Scientist: A tryptophan sits on the face of our target, a putative bacterial colanic acid biosynthesis acetyltransferase, where a nanobody is modeled to dock.

The target sequence is: MLKLFGAKLGRHVHVYPAARIWAPWNLEVGNHVGIADGVTVYNMEKIRIGDYCVISQGAHLCGGSHDYNSENFQLIAAPIILEASVWVCAEAFIAPDVKIARGAVIGARSVVTRSLPDPWTVYAGMPARKIGERVKHER

The starting nanobody is: QVQLQESGGGLVQPGGSLRLSCAASGDTSGINAVGWYRQSPGKQRELVATIFSGGVRVHVYSVKGRFTISRENAKNAWYLQMNSLKPEDTGVYYCHAESMRGPMSWGQGTQVTVSS

The predicted pose of the binder on its target:
């Protein structure tokens, strides 16, 4: 798995073949994590994915952008932190400098531009807003 | 490819109940989450509830306490139990499967009409 060279991975991590990871040495992943086909991990700064996270098809973890206000148009990178049990649904976009609380669900095609502090909460939209709660009654 | 078929819709009075079913066929091995969405005329599809492969359930605020998503593992079937139905719940209900690989799938929809 040379595309993951230098990554820190826990046990039972499944990175599907069509996922794209730009800088594996900046990627830390806990246990029981799935990263689906078509996911892009653009990690110019560290991206940390907690235990039991799922990153669904086509989601984009965008850890860097250009500072159009700087005189030299430099790349700005900032970390993304997904706490445990976060589910990033299909084609969602996560901006740099975002921390997502334990158990949160990011709805499909949502755009997350700011940290989402409420655990066990469903966020969706462009930009993402609270739309519901995650209820665990299963085993 | 996964194919989804919804059933169980119909006409019901306010306060009534319906149970929607979503049956999957084809290559279901990669299904990671199934959600129910609804669409009123002239509006975009909106999420109602999702159940993930680990058993975690999500319900949006507007249906919390009234709707329950569930699945029957042996049958590749998912259900939406809808209680205390209101006219605002009227719409076409679709099930949607997310998978870790291959294309995502939508069913064709089942109509739910809540009116007196």
């Amino acid at each position: 798995m040379l595309k993951l060279f230098g990554a820190k991975l826990g046990r039972h991590v499944h990175v599907y073949p069509a996922a794209r990871i730009w800088a594996p040495w900046n990627l830390e992943v806990g246990n029981h994590v799935g990263i689906a086909d078509g996911v892009t991990v653009y990690n110019m700064e560290k991206i940390r994915i907690g235990d039991y996270c799922v990153i669904s098809q086509g989601a984009h973890l965008c850890g860097g952008s250009h500072d159009y206000n700087s005189e030299n148009f430099q790349l700005i990178a900032a970390p993304i932190i997904l706490e445990a049990s976060v589910w990033v649904c299909a084609e969602a976009f996560i901006a740099p400098d975002v921390k997502i609380a334990r158990g949160a669900v990011i709805g499909a095609r949502s755009v997350v531009t700011r940290s989402l502090p409420d655990p066990w909460t469903v966020y969706a939209g462009m930009p993402a807003r609270k739309i519901g709660e995650r209820v665990k009654h299963e085993r | 490819q996964v194919q989804l078929q919804e059933s169980g819709g119909g006409l019901v009075q306010p306060g009534g109940s319906l149970r929607l079913s979503c049956a999957a066929s084809g290559d279901t091995s990669g299904i990671n989450a199934v959600g129910w969405y609804r669409q009123s005329p002239g509006k975009q599809r909106e999420l109602v509830a999702t159940i993930f492969s680990g058993g975690v359930r999500v319900h949006v605020y507007s249906v919390k306490g009234r709707f329950t998503i569930s699945r029957e593992n042996a049958k590749n079937a998912w259900y939406l139990q809808m209680n205390s139905l209101k006219p605002e719940d009227t719409g076409v209900y679709y099930c949607h499967a997310e998978s870790m690989r291959g294309p995502m799938s939508w069913g064709q929809g089942t109509q739910v009409t809540v009116s007196s």

Colleague: That is the target's W87, numbering sequentially along each chain. All structures and binding effects here are computed estimates, untested by experiment.

Scientist: Predict how the nanobody replacement M104Q, in CDR3, affects complex formation.

Colleague: It is predicted to leave it about the same. Glutamine trades packing on the target's A90 for a hydrogen bond to E91, while a salt bridge to the target's E138 disappears elsewhere. M104 stays.

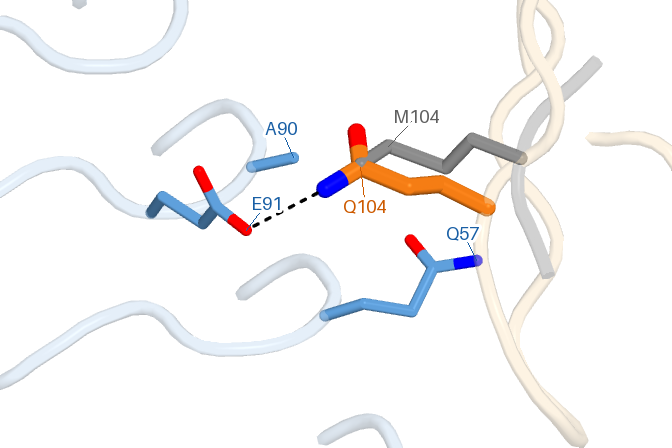
M104Q near the target's Q57, A90 and E91, with the old side chain gray, the new one orange and target residues blue. Dashes in these pictures mark polar contacts in a single prediction; the text goes by what most predictions agree on, which may be fewer bonds.

Scientist: Where does the CDR1 mutant N32I stand against the current lead?

Colleague: Level with it in predicted binding. Asparagine only grazes the target's V54 and W87. Isoleucine rests against W87, but the binder's M100 loses V54, perhaps offsetting that. N32 stays.

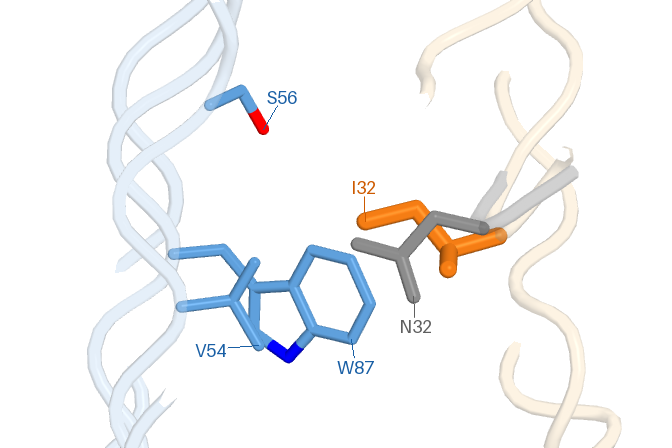
N32I with the target's V54, S56 and W87.

Scientist: In which direction does V56I, in CDR2, push binding?

Colleague: Nowhere much, as modeled. Valine lies against the target's R134, which the larger isoleucine only brushes, so the extra carbon seems to buy nothing. It isn't adopted.

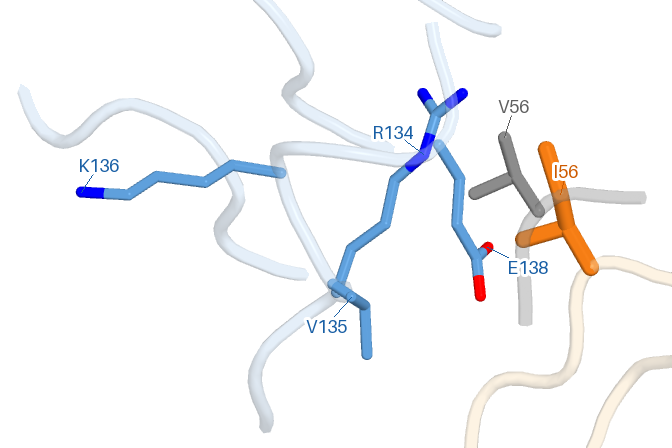
V56I with the target's R134, V135, K136 and E138.

Scientist: What happens if we go with M100L in CDR3?

Colleague: Predicted binding gets weaker. Methionine nestles among the target's Y16, G34, I35, A36 and V54, its backbone hydrogen-bonded to that of D37. The mutant has no reliable docking, so I can only guess that shorter, branched leucine fits this patch poorly. We drop it.

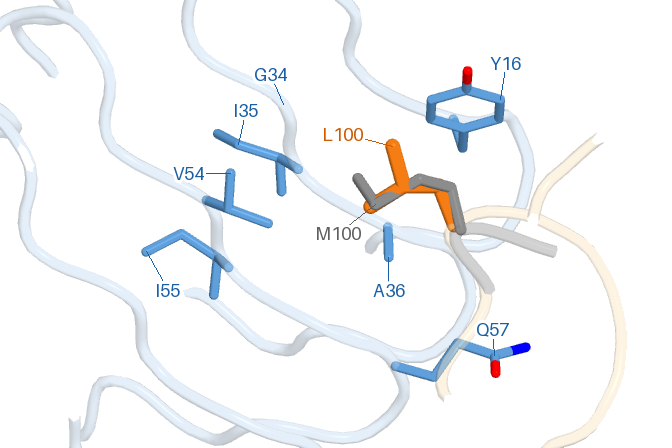
M100L with the target's Y16, G34, I35, A36, V54, I55 and Q57.

Scientist: Suppose someone swaps in R101Y next door. Is that an upgrade?

Colleague: No, a predicted downgrade. Arginine leans on the target's Y16, whereas the tyrosine mutant cannot be placed with confidence. Losing a flexible, positive side chain near the target's acidic D37 may be the cost. R101 stays.

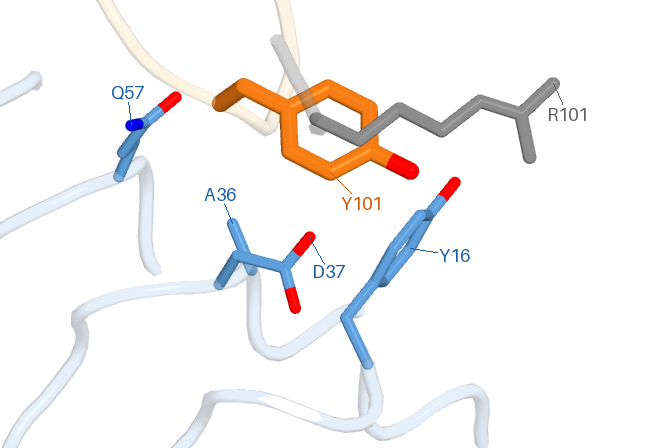
R101Y with the target's Y16, A36, D37 and Q57.

Scientist: Is N32K worse at binding than the current lead?

Colleague: Yes, it is predicted to be worse, and its placement is uncertain. Asparagine and isoleucine are both tolerated beside the target's V54 and W87, so lysine's charge or length may clash with that nonpolar surface. We keep N32.

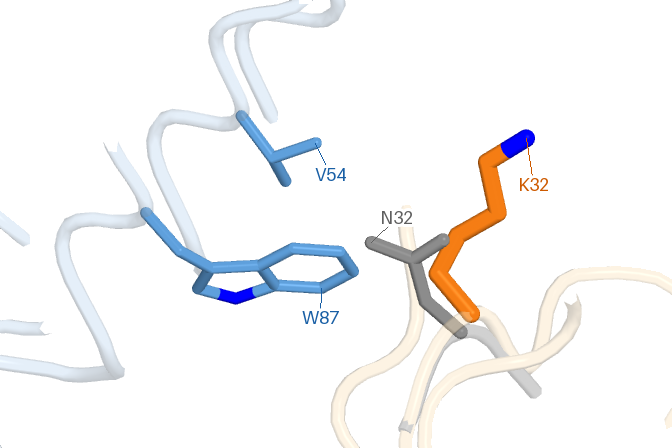
N32K with the target's V54 and W87.

Scientist: What do you predict for complex formation with A33D, also in CDR1?

Colleague: It is predicted to be disfavored. Alanine sits against the target's W87, and aspartate leaves no trustworthy model of the complex. Pressing a carboxylate onto that ring would plausibly cost it its water without offering a partner. A33 stays.

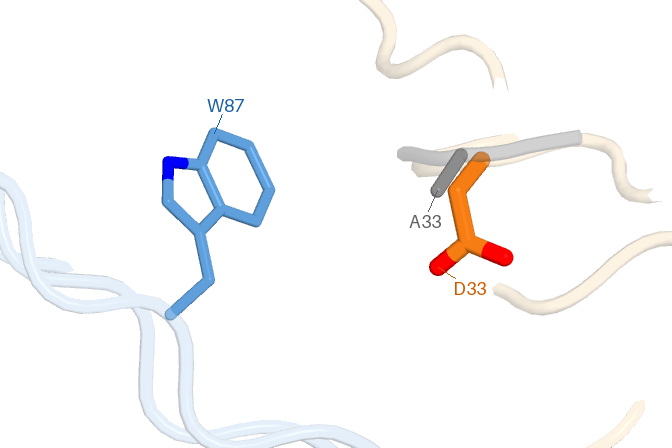
A33D with the target's W87.

Scientist: Where does the CDR2 mutant H59R stand?

Colleague: Far ahead in predicted binding. Histidine hardly reaches the target's G132 and E133. Arginine makes a backbone-to-backbone hydrogen bond with E133 and a salt bridge with E138. A long, positive side chain suits this acidic stretch, and the new bonds apparently outweigh losses that include the binder's K64 salt bridge to E133. This becomes the current lead.

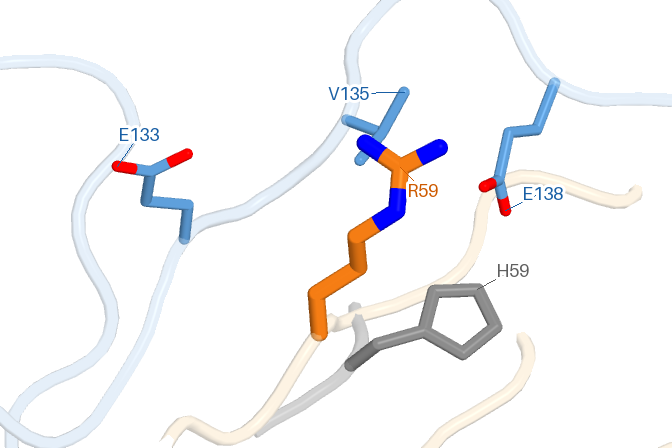
H59R with the target's E133, V135 and E138.

Scientist: Which way does M100W push binding from there?

Colleague: Upward, by prediction. Tryptophan keeps methionine's packing on the target's Y16, G34, A36 and V54 and the backbone bond to D37, but lets go of I35. The contacts alone don't explain the gain, though a broad, flat ring may cover the patch better than methionine or leucine. W100 joins R59 in the current lead.

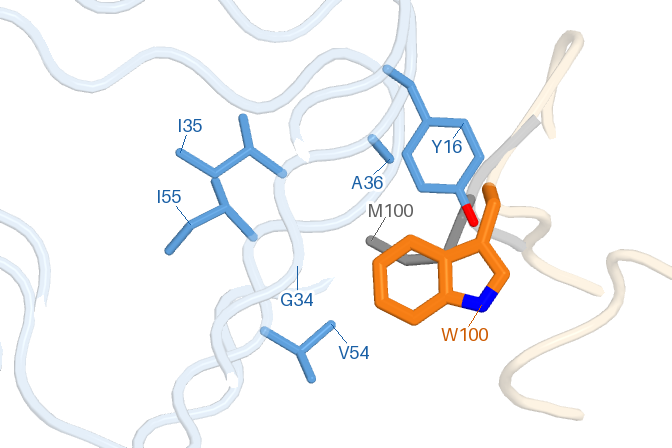
M100W with the target's Y16, G34, I35, A36, V54 and I55.

Scientist: What happens with V58Y in CDR2?

Colleague: Binding is expected to weaken. Valine touches the target's V122. Tyrosine keeps that, reaches V105, W120, E133 and R134, and hydrogen-bonds to the backbone of the target's G103. Those additions don't account for a decline, although the ring's bulk might strain the fit. V58 stays.

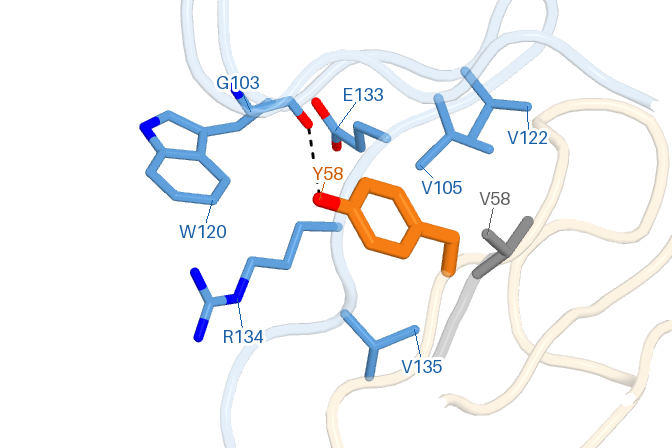
V58Y with the target's G103, V105, W120, V122, E133, R134 and V135.

Scientist: Would V56S be an upgrade?

Colleague: Yes, a predicted upgrade. Valine only packs against the target's R134, while serine also hydrogen-bonds to it and contacts K136. A small hydroxyl seems to suit these basic residues better than a hydrocarbon does. The current lead now carries the serine too.

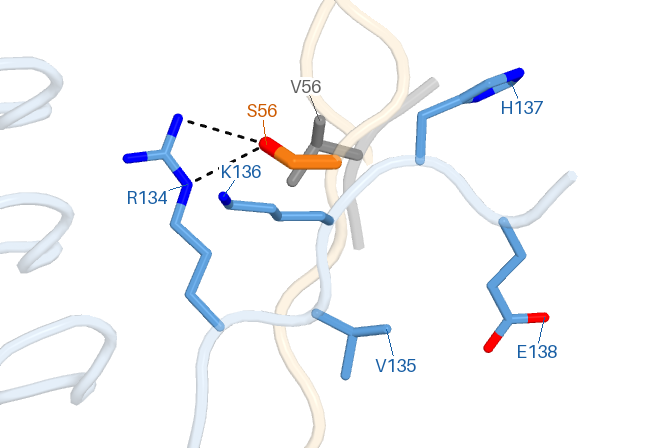
V56S with the target's R134, V135, K136, H137 and E138.

Scientist: Is S56I, on the binder, worse than that lead?

Colleague: Yes, worse in the predictions. Isoleucine gives up the hydrogen bond and packing, merely skimming the target's R134 and V135, and the binder's R101 loses its salt bridge to the target's D37. Isoleucine matches valine earlier, so trailing serine fits a preference for a small polar group. Serine stays.

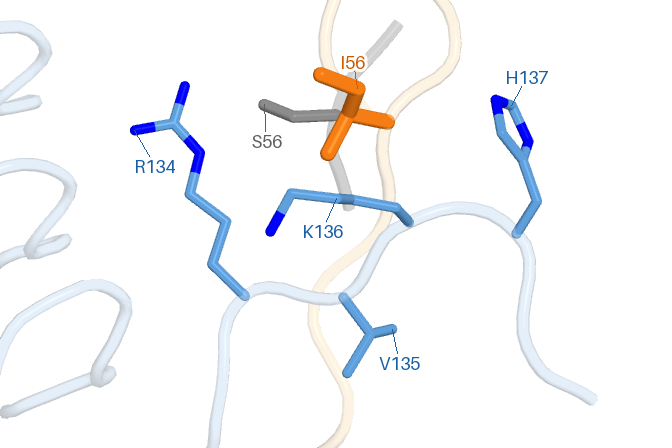
S56I with the target's R134, V135, K136 and H137.

Scientist: How should R57K, in CDR2, affect complex formation?

Colleague: It is predicted to make little difference. Both residues hydrogen-bond to the target's V135 backbone to backbone, which probably makes the choice of basic side chain unimportant. R57 stays.

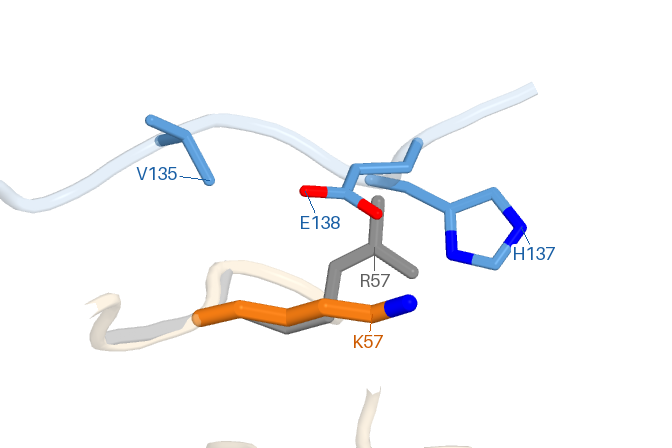
R57K with the target's V135, H137 and E138.

Scientist: And where does R57P stand?

Colleague: Far behind the current lead in modeled binding. Proline retains a backbone bond to the target's V135 and even packs against it. However, the binder's S56 loses its hold on the target's R134, and the binder's F52 slips off C89. Proline's rigid ring may distort CDR2 in a way lysine doesn't. We keep arginine.

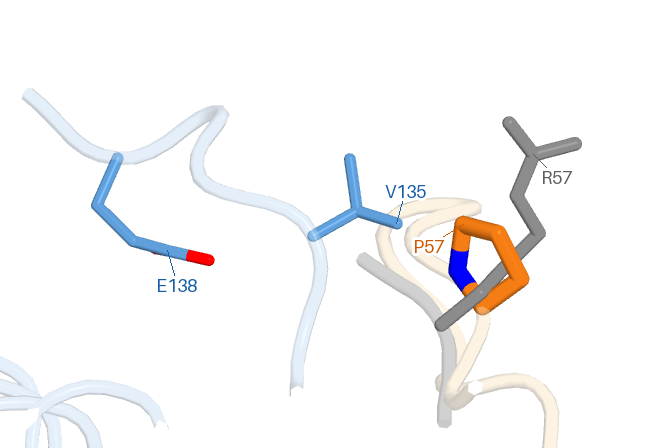
R57P with the target's V135 and E138.

Scientist: In which direction does H96N, in CDR3, push binding?

Colleague: Predicted binding stays put. Histidine only just meets the target's A108, and asparagine has no lasting contact, so there seems little to lose. H96 remains.

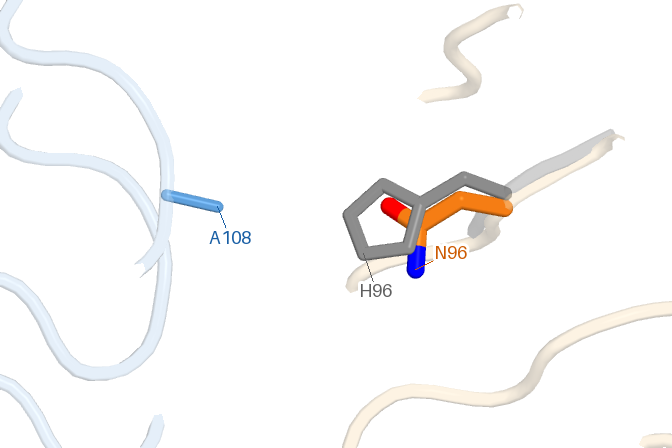
H96N with the target's A108.

Scientist: What happens if we go with M104R?

Colleague: Predicted binding is roughly unchanged. Methionine now lies against the target's A90, E91 and R109. Arginine loses A90 and forms a salt bridge with E91, but brings its charge close to R109, while the binder's R101 loses its salt bridge to D37. These effects may cancel, and M104 stays.

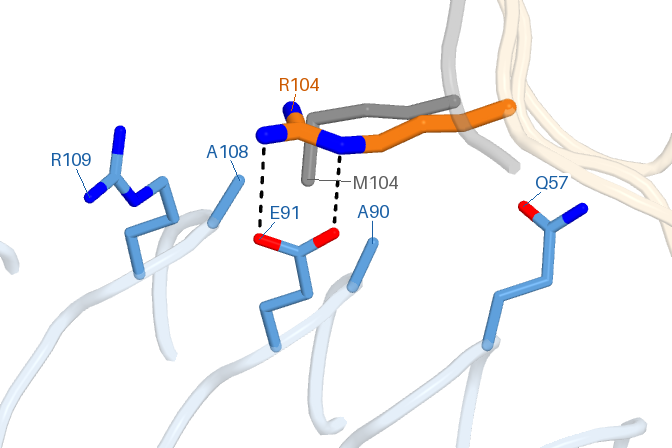
M104R with the target's Q57, A90, E91, A108 and R109.

Scientist: Which design is best overall?

Colleague: The one with H59R, M100W and V56S, predicted to bind far better than the start, with a confidently modeled interface.

Its sequence is: QVQLQESGGGLVQPGGSLRLSCAASGDTSGINAVGWYRQSPGKQRELVATIFSGGSRVRVYSVKGRFTISRENAKNAWYLQMNSLKPEDTGVYYCHAESWRGPMSWGQGTQVTVSS

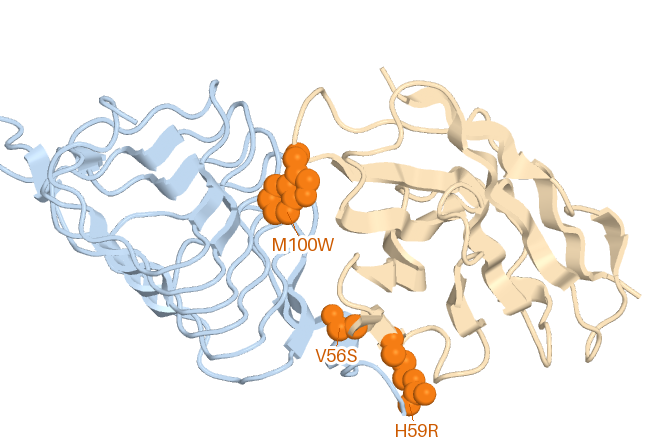
The final complex, with the target pale blue, the binder pale orange and side chains that differ from the start as orange spheres.

Scientist: So what does this target want from a binder?

Colleague: The predictions favor backbone pairing along the target's I131, E133 and V135, supplied by the binder's Y61, R59 and R57. Arginine is preferred to histidine at 59, though its E138 salt bridge doesn't persist in the final model. Binder position 56 favors a small hydroxyl facing the target's R134, 57 accepts arginine or lysine, and 58 prefers compact valine to tyrosine.

In CDR3, they favor tryptophan at 100 over the target's patch around Y16 and A36, and arginine at 101 beside the target's D37. The binder's F52 covers the target's W87, C89 and V105, and its E98 hydrogen-bonds to the target's S56 and A90, though neither is varied here. Binder positions 96 and 104 tolerate the replacements tried, without gain.

The predictions argue against lysine at 32 or aspartate at 33 beside the target's W87, isoleucine in place of serine at 56, leucine at 100, tyrosine at 58 or 101, and especially proline at 57.